# Swapping residues in a minibinder for a beta/gamma crystallin 'Greek key' protein

The target is a beta/gamma crystallin 'Greek key' domain-containing protein from Actinomycetes, or possibly one domain of it.

Target sequence: MIGYSGDNFTGTSWTFDADTPDLRNTGNNDQITSLRVRFNPATYFRITNATNGLALDSGGDVASGSSLKQWTWDGSPNLQWQAEAVGGGYYRLVNRTNGMVADGWGATDDGSPARQAPWNGGTNQQWTITHRGGDRYSLANRTTGLVLDGGGDVGSGSVTKQWTYGSSTNLLWTFTAQ

Starting binder: MKDKEFTARILLNIIFSNPDKEEIEIPLSELGLPESMSVEEKQEYLKEKGKDPSFGAFDIELVPR

Folding the sequences together gives this model.
């Protein structure tokens, strides 16, 4: 922690000994001029599709290779994911319930399911998170370049797919910290 | 920057745009806060925002020059 206080953000001692009404003339090197921000990788996110409003869903205690789903948000840990940087500009997405990661499975065809598996370090399990404007992101698979796809106006239990990136909001997701 | 409100979404955008950095330093001048705010007013504003639970994804410290 830089600054002089305990567990608050407070700076401490920019109390001026002299009357200094013109702030641009303070000269105090202890004044706060910036933020230092670290992302907490243990954070769980709701990852919600921009078209259908459904959350990315593991389905709970399911087998390796199972398709990822989409579900109406209900607070379940099945619907919560950590986004952990793994180097080189890539992330893994780790499910809160089963500890498996989102996995593209080497699929190259538009409409292929996104799946999940235990972490093995492979590039199919790594994703680029790209800001696309507002609060929306695409998630592109490192191996294939396909992005996670909500599939449009679908209901709870629908398979999360992969697709070639394009202008559709089906291909965009928001991240909301829990 | 036209966004008048400093939000956790802005921090998330910055973090995801810089995936290989463990920590980002952001000058107060780049936060999109009104230029009419003094440095002290910005510091107090950020202190109060840090109490908002939406910032729980981040460890934020105020850095002296």
């Amino acid at each position: 922690m830089i600054g002089y206080s305990g567990d608050n953000f407070t700076g401490t001692s920019w109390t001026f000994d002299a009357d200094t009404p013109d702030l641009r003339n303070t000269g105090n090197n202890d004044q706060i001029t910036s933020l230092r921000v670290r992302f907490n990788p243990a954070t769980y996110f709701r990852i919600t599709n921009a078209t259908n409003g459904l959350a990315l869903d593991s389905g709970g205690d399911v087998a390796s290779g199972s398709s990822l789903k989409q579900w109406t948000w209900d607070g379940s840990p099945n619907l919560q994911w950590q986004a952990e940087a793994v180097g080189g500009g890539y992330y893994r997405l780790v499910n809160r319930t089963n500890g498996m990661v989102a996995d593209g499975w080497g699929a190259t065809d538009d409409g292929s399911p996104a799946r999940q598996a235990p972490w093995n370090g492979g590039t199919n399990q790594q994703w680029t998170i790209t800001h696309r404007g507002g609060d929306r992101y695409s998630l592109a698979n490192r191996t294939t370049g396909l992005v996670l796809d909500g599939g449009g106006d679908v209901g709870s239990g629908s398979v999360t797919k992969q697709w070639t990136y394009g202008s559709s909001t089906n291909l965009l997701w928001t991240f909301t910290a829990q | 920057m036209k966004d008048k409100e400093f939000t956790a979404r802005i921090l998330l955008n910055i973090i995801f745009s810089n995936p290989d950095k463990e920590e980002i330093e952001i000058p107060l001048s780049e936060l999109g806060l009104p230029e009419s705010m003094s440095v002290e007013e910005k510091q107090e504003y950020l202190k109060e925002k840090g109490k908002d639970p939406s910032f729980g994804a981040f460890d934020i410290e105020l850095v002296p020059r």

All structures and outcomes here are computed rather than measured, so real binding may differ.

## Trial 1: L to D at position 62

Placed in the starting design, our template, L to D at position 62 shifts predicted binding unfavorably. L62, on the binder's second strand, rests against target I32 and L35, while aspartate only grazes target S34 and L35. A short, charged side chain is probably a poor partner for this greasy patch. The pose also moves, and the template stays as it is.

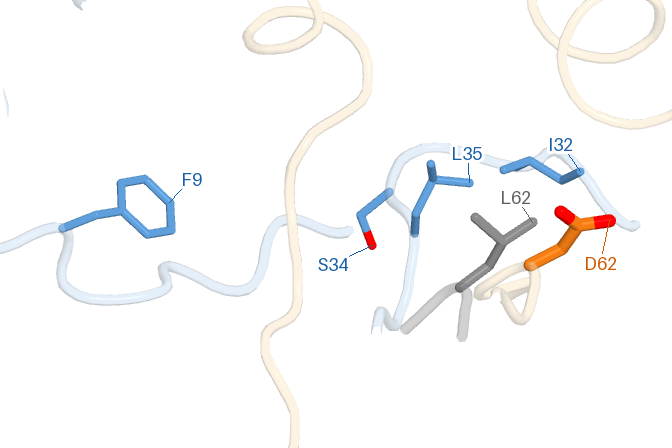
L to D at position 62 near target I32, S34 and L35, with the old side chain gray, the new one orange and target residues blue. Throughout, dashed lines are the polar contacts of just the one model drawn; the text follows the consensus of the predictions, so the two can differ.

## Trial 2: E to F at position 23, L to M at 28, F to R at 58

Carrying these swaps, the modelled complex appears far less stable than the template. In the template, loop residue E23 forms salt bridges with target R36 and R38, loop residue L28 lies along target T33 to L35, and strand residue F58 meets target V37 and F39. Removing an acid from beside arginines and putting a charge against hydrophobic residues could both hurt, but the variant's pose is too uncertain to tell.

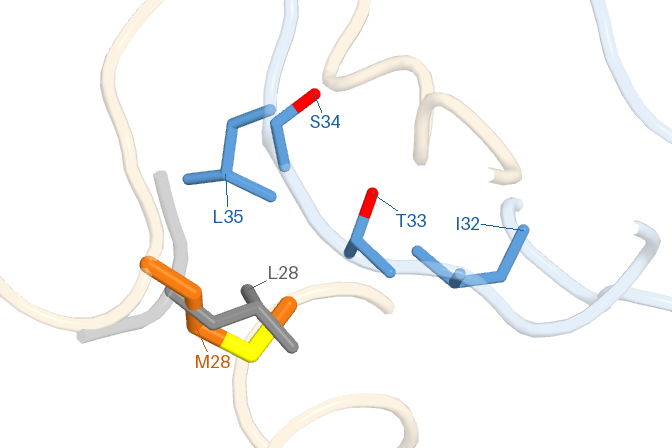
L to M at position 28, with the variant laid onto the earlier pose, near target I32, T33, S34 and L35.

## Trial 3: P to K at position 64

For predicted binding, P to K at position 64 is about neutral. Near the end of the binder's second strand, proline touches target D30 and I32. In a shifted pose, lysine touches target Q31 and I32 instead, apparently an even trade. The template keeps proline.

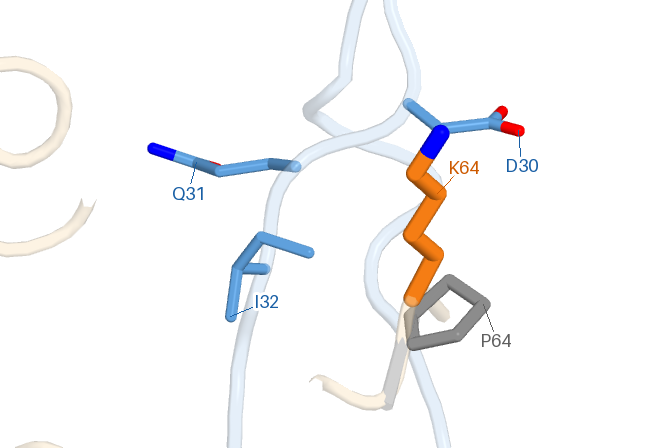
P to K at position 64, with the old binder laid onto the new pose, near target D30, Q31 and I32.

## Trial 4: P to V at position 64

Introduced into the binder, P to V at position 64 gives a predicted affinity that is roughly conserved. Like lysine, valine settles against target Q31 and I32, although binder N13 loses a hydrogen bond to target Y137 as the pose adjusts. Such different side chains faring alike suggests a tolerant position. The template is unchanged.

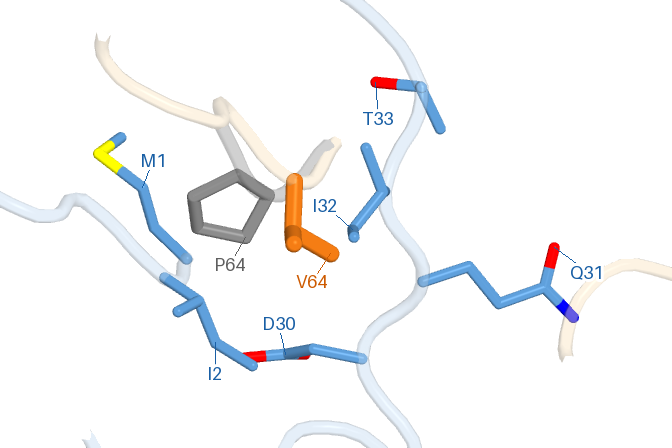
P to V at position 64, with the old binder laid onto the new pose, near target D30, Q31, I32 and T33.

## Trial 5: E to K at position 23

With E to K at position 23, the modelled complex seems more loosely bound. Lysine still touches target R38, but the glutamate's salt bridges to target R36 and R38 are gone, and a positive charge now sits beside arginine. Binder D59 picks up a bridge to target R38, which apparently does not make up for the reversal. E23 stays.

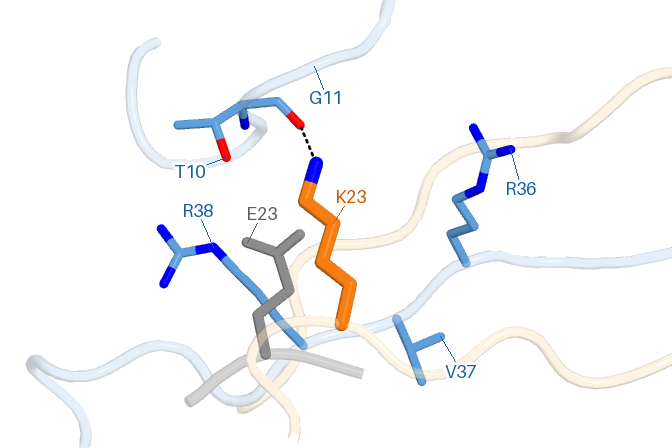
E to K at position 23, near target R36, V37 and R38.

## Trial 6: R to N at position 9

Introduce R to N at position 9 and what you get is an improvement in predicted binding. On the binder's first helix, arginine merely leans on target G134 and D135, with no salt bridge. Asparagine keeps the contact with target D135 and forms hydrogen bonds to target Y137 and the backbone of G134. Its compact amide can both donate and accept such bonds, which may suit this spot.

As the pose shifts, binder L12 reaches target F175, while binder N13 gives up a hydrogen bond to target Y137. This design becomes the template.

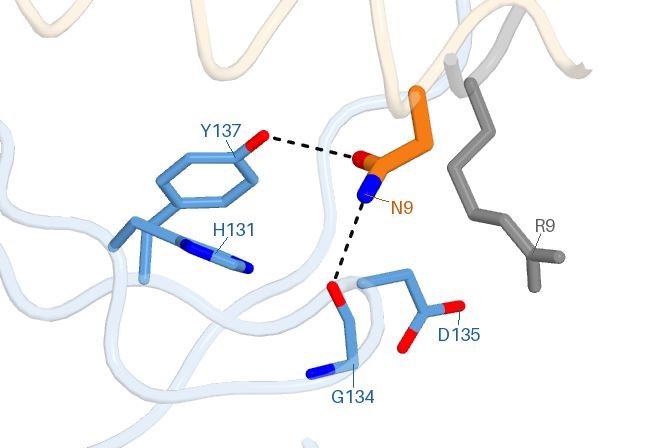
R to N at position 9, near target H131, G134, D135 and Y137.

## Trial 7: I to V at position 26, K to R at 47, K to S at 51

Placed in the template, these swaps move predicted binding in an unfavorable direction. Valine preserves the backbone hydrogen bond from the binder's first strand to target L35. On the second helix, K47 touches target Y4, whereas arginine only brushes target F16, and position 51 has no lasting contact either way. These small changes do not clearly explain the decline, and none of the swaps is kept.

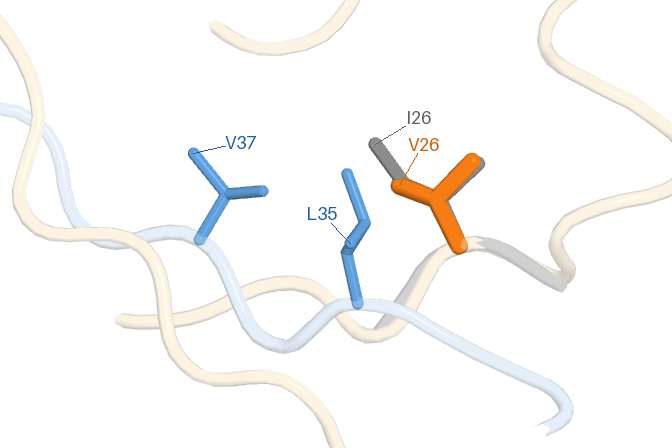
I to V at position 26, near target L35 and V37.

## Trial 8: D to E at position 20, E to D at 23, L to G at 46, L to K at 62

Carrying this set, the predicted complex appears much less stable than the template. Binder D20, in a loop, forms hydrogen bonds to the backbone of target G88 and G89, which the longer glutamate hardly reaches. D23 bridges to target R38 in place of R36. Position 46 makes little contact before or after, though glycine may weaken the binder's second helix.

K62 gains a salt bridge to target D17 and a hydrogen bond to the T15 backbone, but leaves target L35. New polar contacts do not rescue the set, and it is dropped.

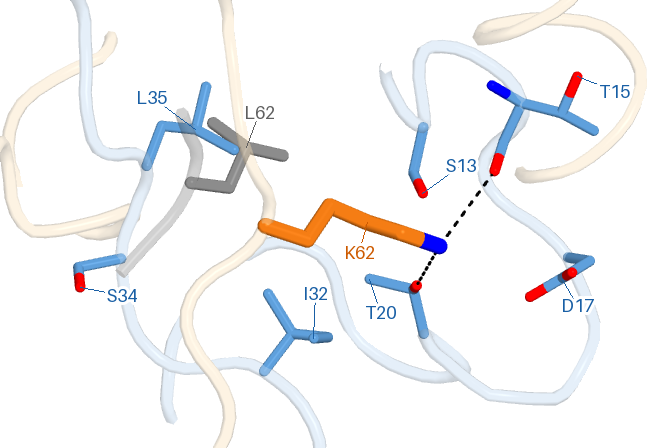
L to K at position 62, near target T15, D17, I32 and L35.

## Trial 9: P to A at position 64

For binding to the target, P to A at position 64 is predicted to be roughly neutral. Alanine stays on target D30, leaves I32 and forms a backbone hydrogen bond with target T12, plausibly using the amide hydrogen that proline lacks. Its neighbors on the binder strand also find new contacts, with no clear net gain. The template retains proline.

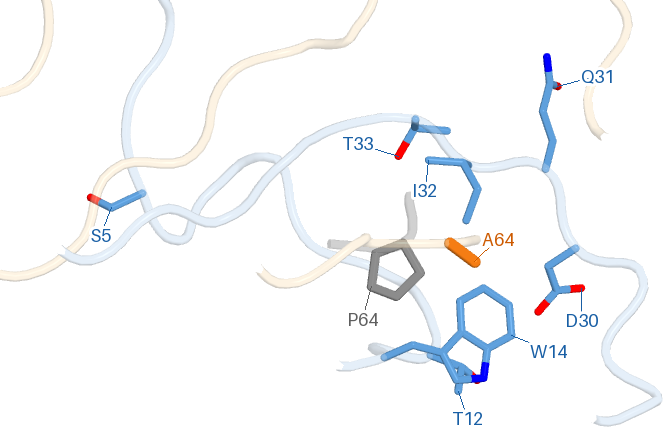
P to A at position 64, near target T12, D30 and I32.

## Trial 10: L to K at position 28, E to L at 44, P to S at 64, R to K at 65

Introduced together, these swaps give a computed affinity that is compromised. Binder L28 covers target I32 through L35. Lysine keeps the backbone bond to target T33 and adds a hydrogen bond to the I32 backbone, but packs only against T33. At the binder's tip, K65 lacks the salt bridge that R65 makes to target D30.

Binder S64 makes only glancing contact, and helix position 44 has no consistent partner. The lost leucine packing and salt bridge are both plausible causes, and the set is discarded.

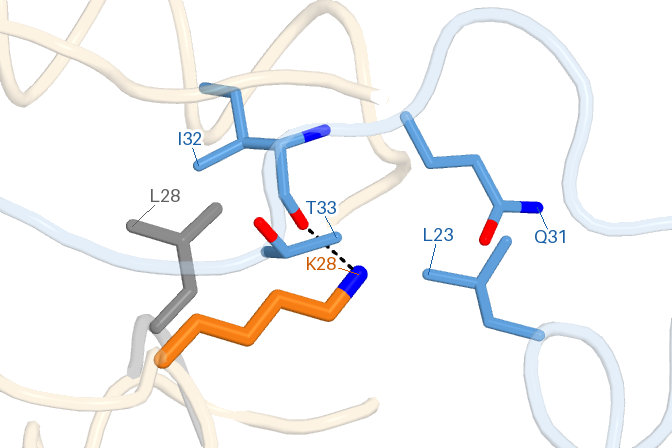
L to K at position 28, with the old binder laid onto the new pose, near target Q31, I32 and T33.

## Trial 11: L to F at position 11

With L to F at position 11, the complex seems less tightly bound in the prediction. Leucine, on the binder's first helix, meets target V37, and phenylalanine reaches L35 as well. The pose shifts, however, and binder L12 loses target F175. The ring may be too bulky to leave the helix seated as before, even though other contacts form. L11 stays.

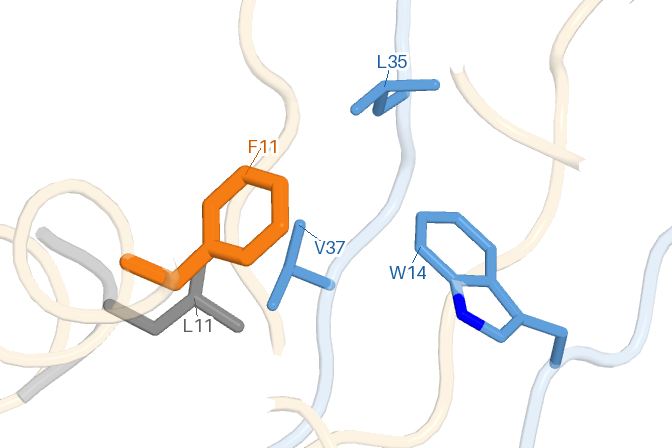
L to F at position 11, near target W14, L35 and V37.

## Trial 12: F to M at position 16, P to Q at 27, L to V at 28, E to Q at 44

Introduce these swaps and you get a steep decline in predicted binding. Binder F16, on the first helix, nestles among target A83, Y91, I129, Y137 and F175, but methionine holds only Y91 and I129. Binder V28 falls short of target L35, while positions 27 and 44 remain marginal.

Binder N9 also loses its hydrogen bonds to target G134 and Y137. An underfilled aromatic pocket is a likely contributor, though no swap is isolated. The template stands.

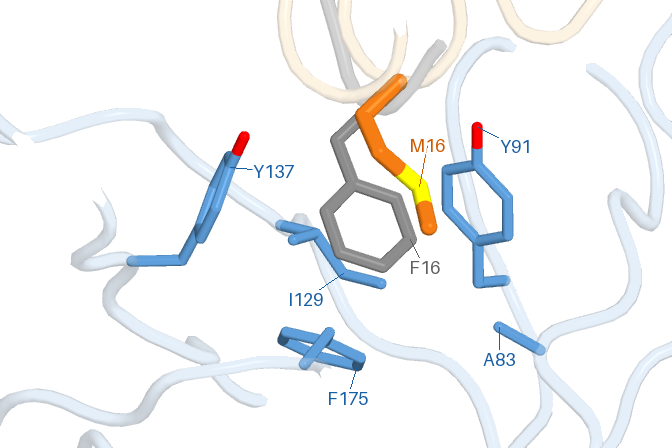
F to M at position 16, among target A83, Y91, I129, Y137 and F175.

## Trial 13: N to E at position 13, V to D at 39, P to A at 64

Placed in the template, this combination shifts predicted binding favorably. Binder E13 preserves the asparagine's hydrogen bonds to target H131 and Y137. On the second helix, V39 scarcely meets target I32, whereas aspartate packs against Q31 and I32 and bonds to the I32 backbone. Nearby binder K42 gains a bond to that backbone too.

Binder A64 keeps target D30 and lets go of I32. Since that swap was neutral alone, the new contacts around position 39 are a tempting but unproven explanation. All three swaps enter the template.

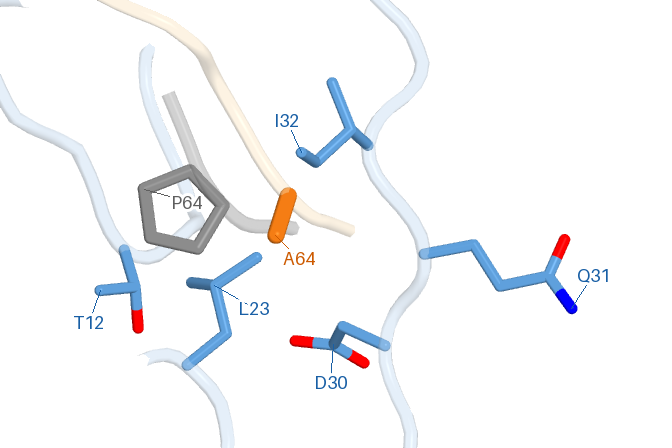
P to A at position 64, with the old binder laid onto the new pose, near target D30, Q31 and I32.

## Trial 14: E to D at position 23, E to G at 25, L to A at 31, E to D at 61

Carrying these swaps, the computed complex appears less stable than the template. Binder D23 bridges to target R38 but no longer to R36. Glycine at strand position 25 gives up a salt bridge to target R36 and a hydrogen bond to S34, and alanine at loop position 31 barely reaches target L35.

Binder D61 keeps both its backbone bond and its salt bridge to target R36. Shortening so many side chains probably thins the interface, and the set is not kept.

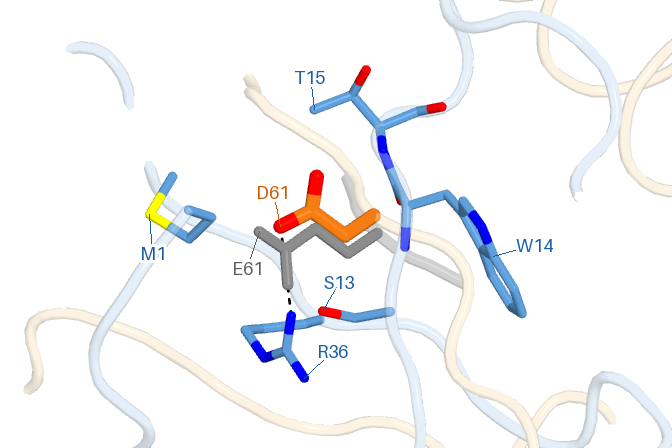
E to D at position 61, near target W14, T15 and R36.

## Trial 15: I to T at position 10, I to V at 26, P to S at 27, D to N at 59

For predicted binding, this group of swaps is beneficial. Helix position 10 has no stable target contact, and strand position 27 only skims target T33 and S34, before and after. Binder V26 and N59 preserve the backbone bonds to target L35 and R38, respectively.

Position 26 actually loses its packing on target V37, and binder E25 loses its salt bridge to target R36, so the contacts do not explain the gain. All four swaps join the template.

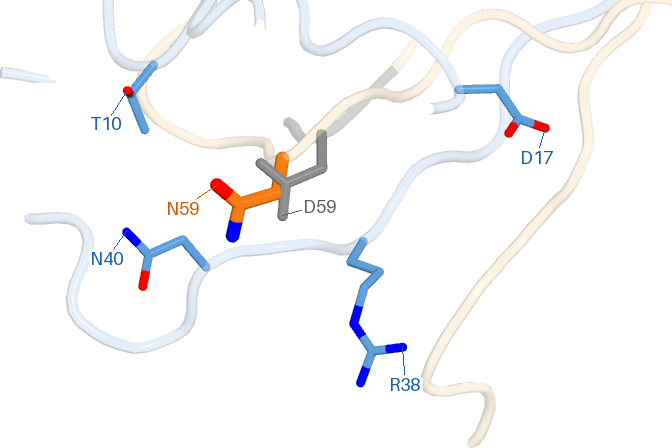
D to N at position 59, near target R38 and N40.

## Trial 16: F to W at position 16, L to Y at 28, F to W at 55, E to L at 61

Introduced into the binder, these swaps give a predicted affinity that is badly compromised. Binder W16 still occupies the aromatic pocket, trading target A83 for F45, but its helix neighbor L12 loses target F175, and N9 loses a hydrogen bond to target D135. Binder Y28 packs only on target T33.

On the third helix, W55 loses the phenylalanine's contact with target W14. Binder L61 keeps its backbone bond to target R36 and touches target F9, but cannot form a salt bridge. Any of these losses could matter, and the template is retained.

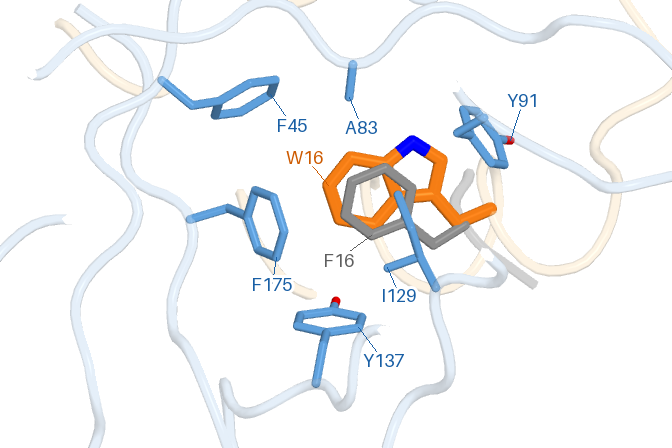
F to W at position 16, among target F45, A83, Y91, I129, Y137 and F175.

## The resulting design

The best design is the one from trial 15, carrying the swaps of trials 6, 13 and 15. It is predicted to bind far better than the start, with a confidently modelled interface.

Final binder: MKDKEFTANTLLEIIFSNPDKEEIEVSLSELGLPESMSDEEKQEYLKEKGKDPSFGAFNIELVAR

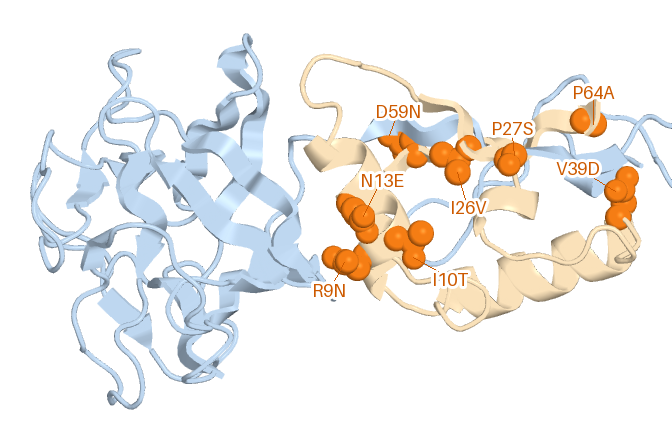
The whole final complex, with the target pale blue, the binder pale orange and side chains that differ from the start as orange spheres.

## What this target wants from a binder

The predictions favor a binder whose two strands, around positions 24 to 26 and 59 to 65, form backbone hydrogen bonds along target Q31 to R38. On the binder's first helix, they favor asparagine at 9 beside target D135 and Y137, leucine at 11 against target V37, and phenylalanine at 16 in the pocket around target Y91, I129 and F175.

The best model also has leucines at binder positions 28 and 62 against target I32, glutamates at 23 and 61 paired with target arginines, and D39 bonded to the target's I32 backbone. Binder position 64 tolerates proline, lysine, valine or alanine.

Single swaps argue against a positive charge at binder position 23, aspartate at 62 and phenylalanine at 11. Replacing binder F16 or L28 also looks risky in the predictions, though that evidence comes only from combined swaps.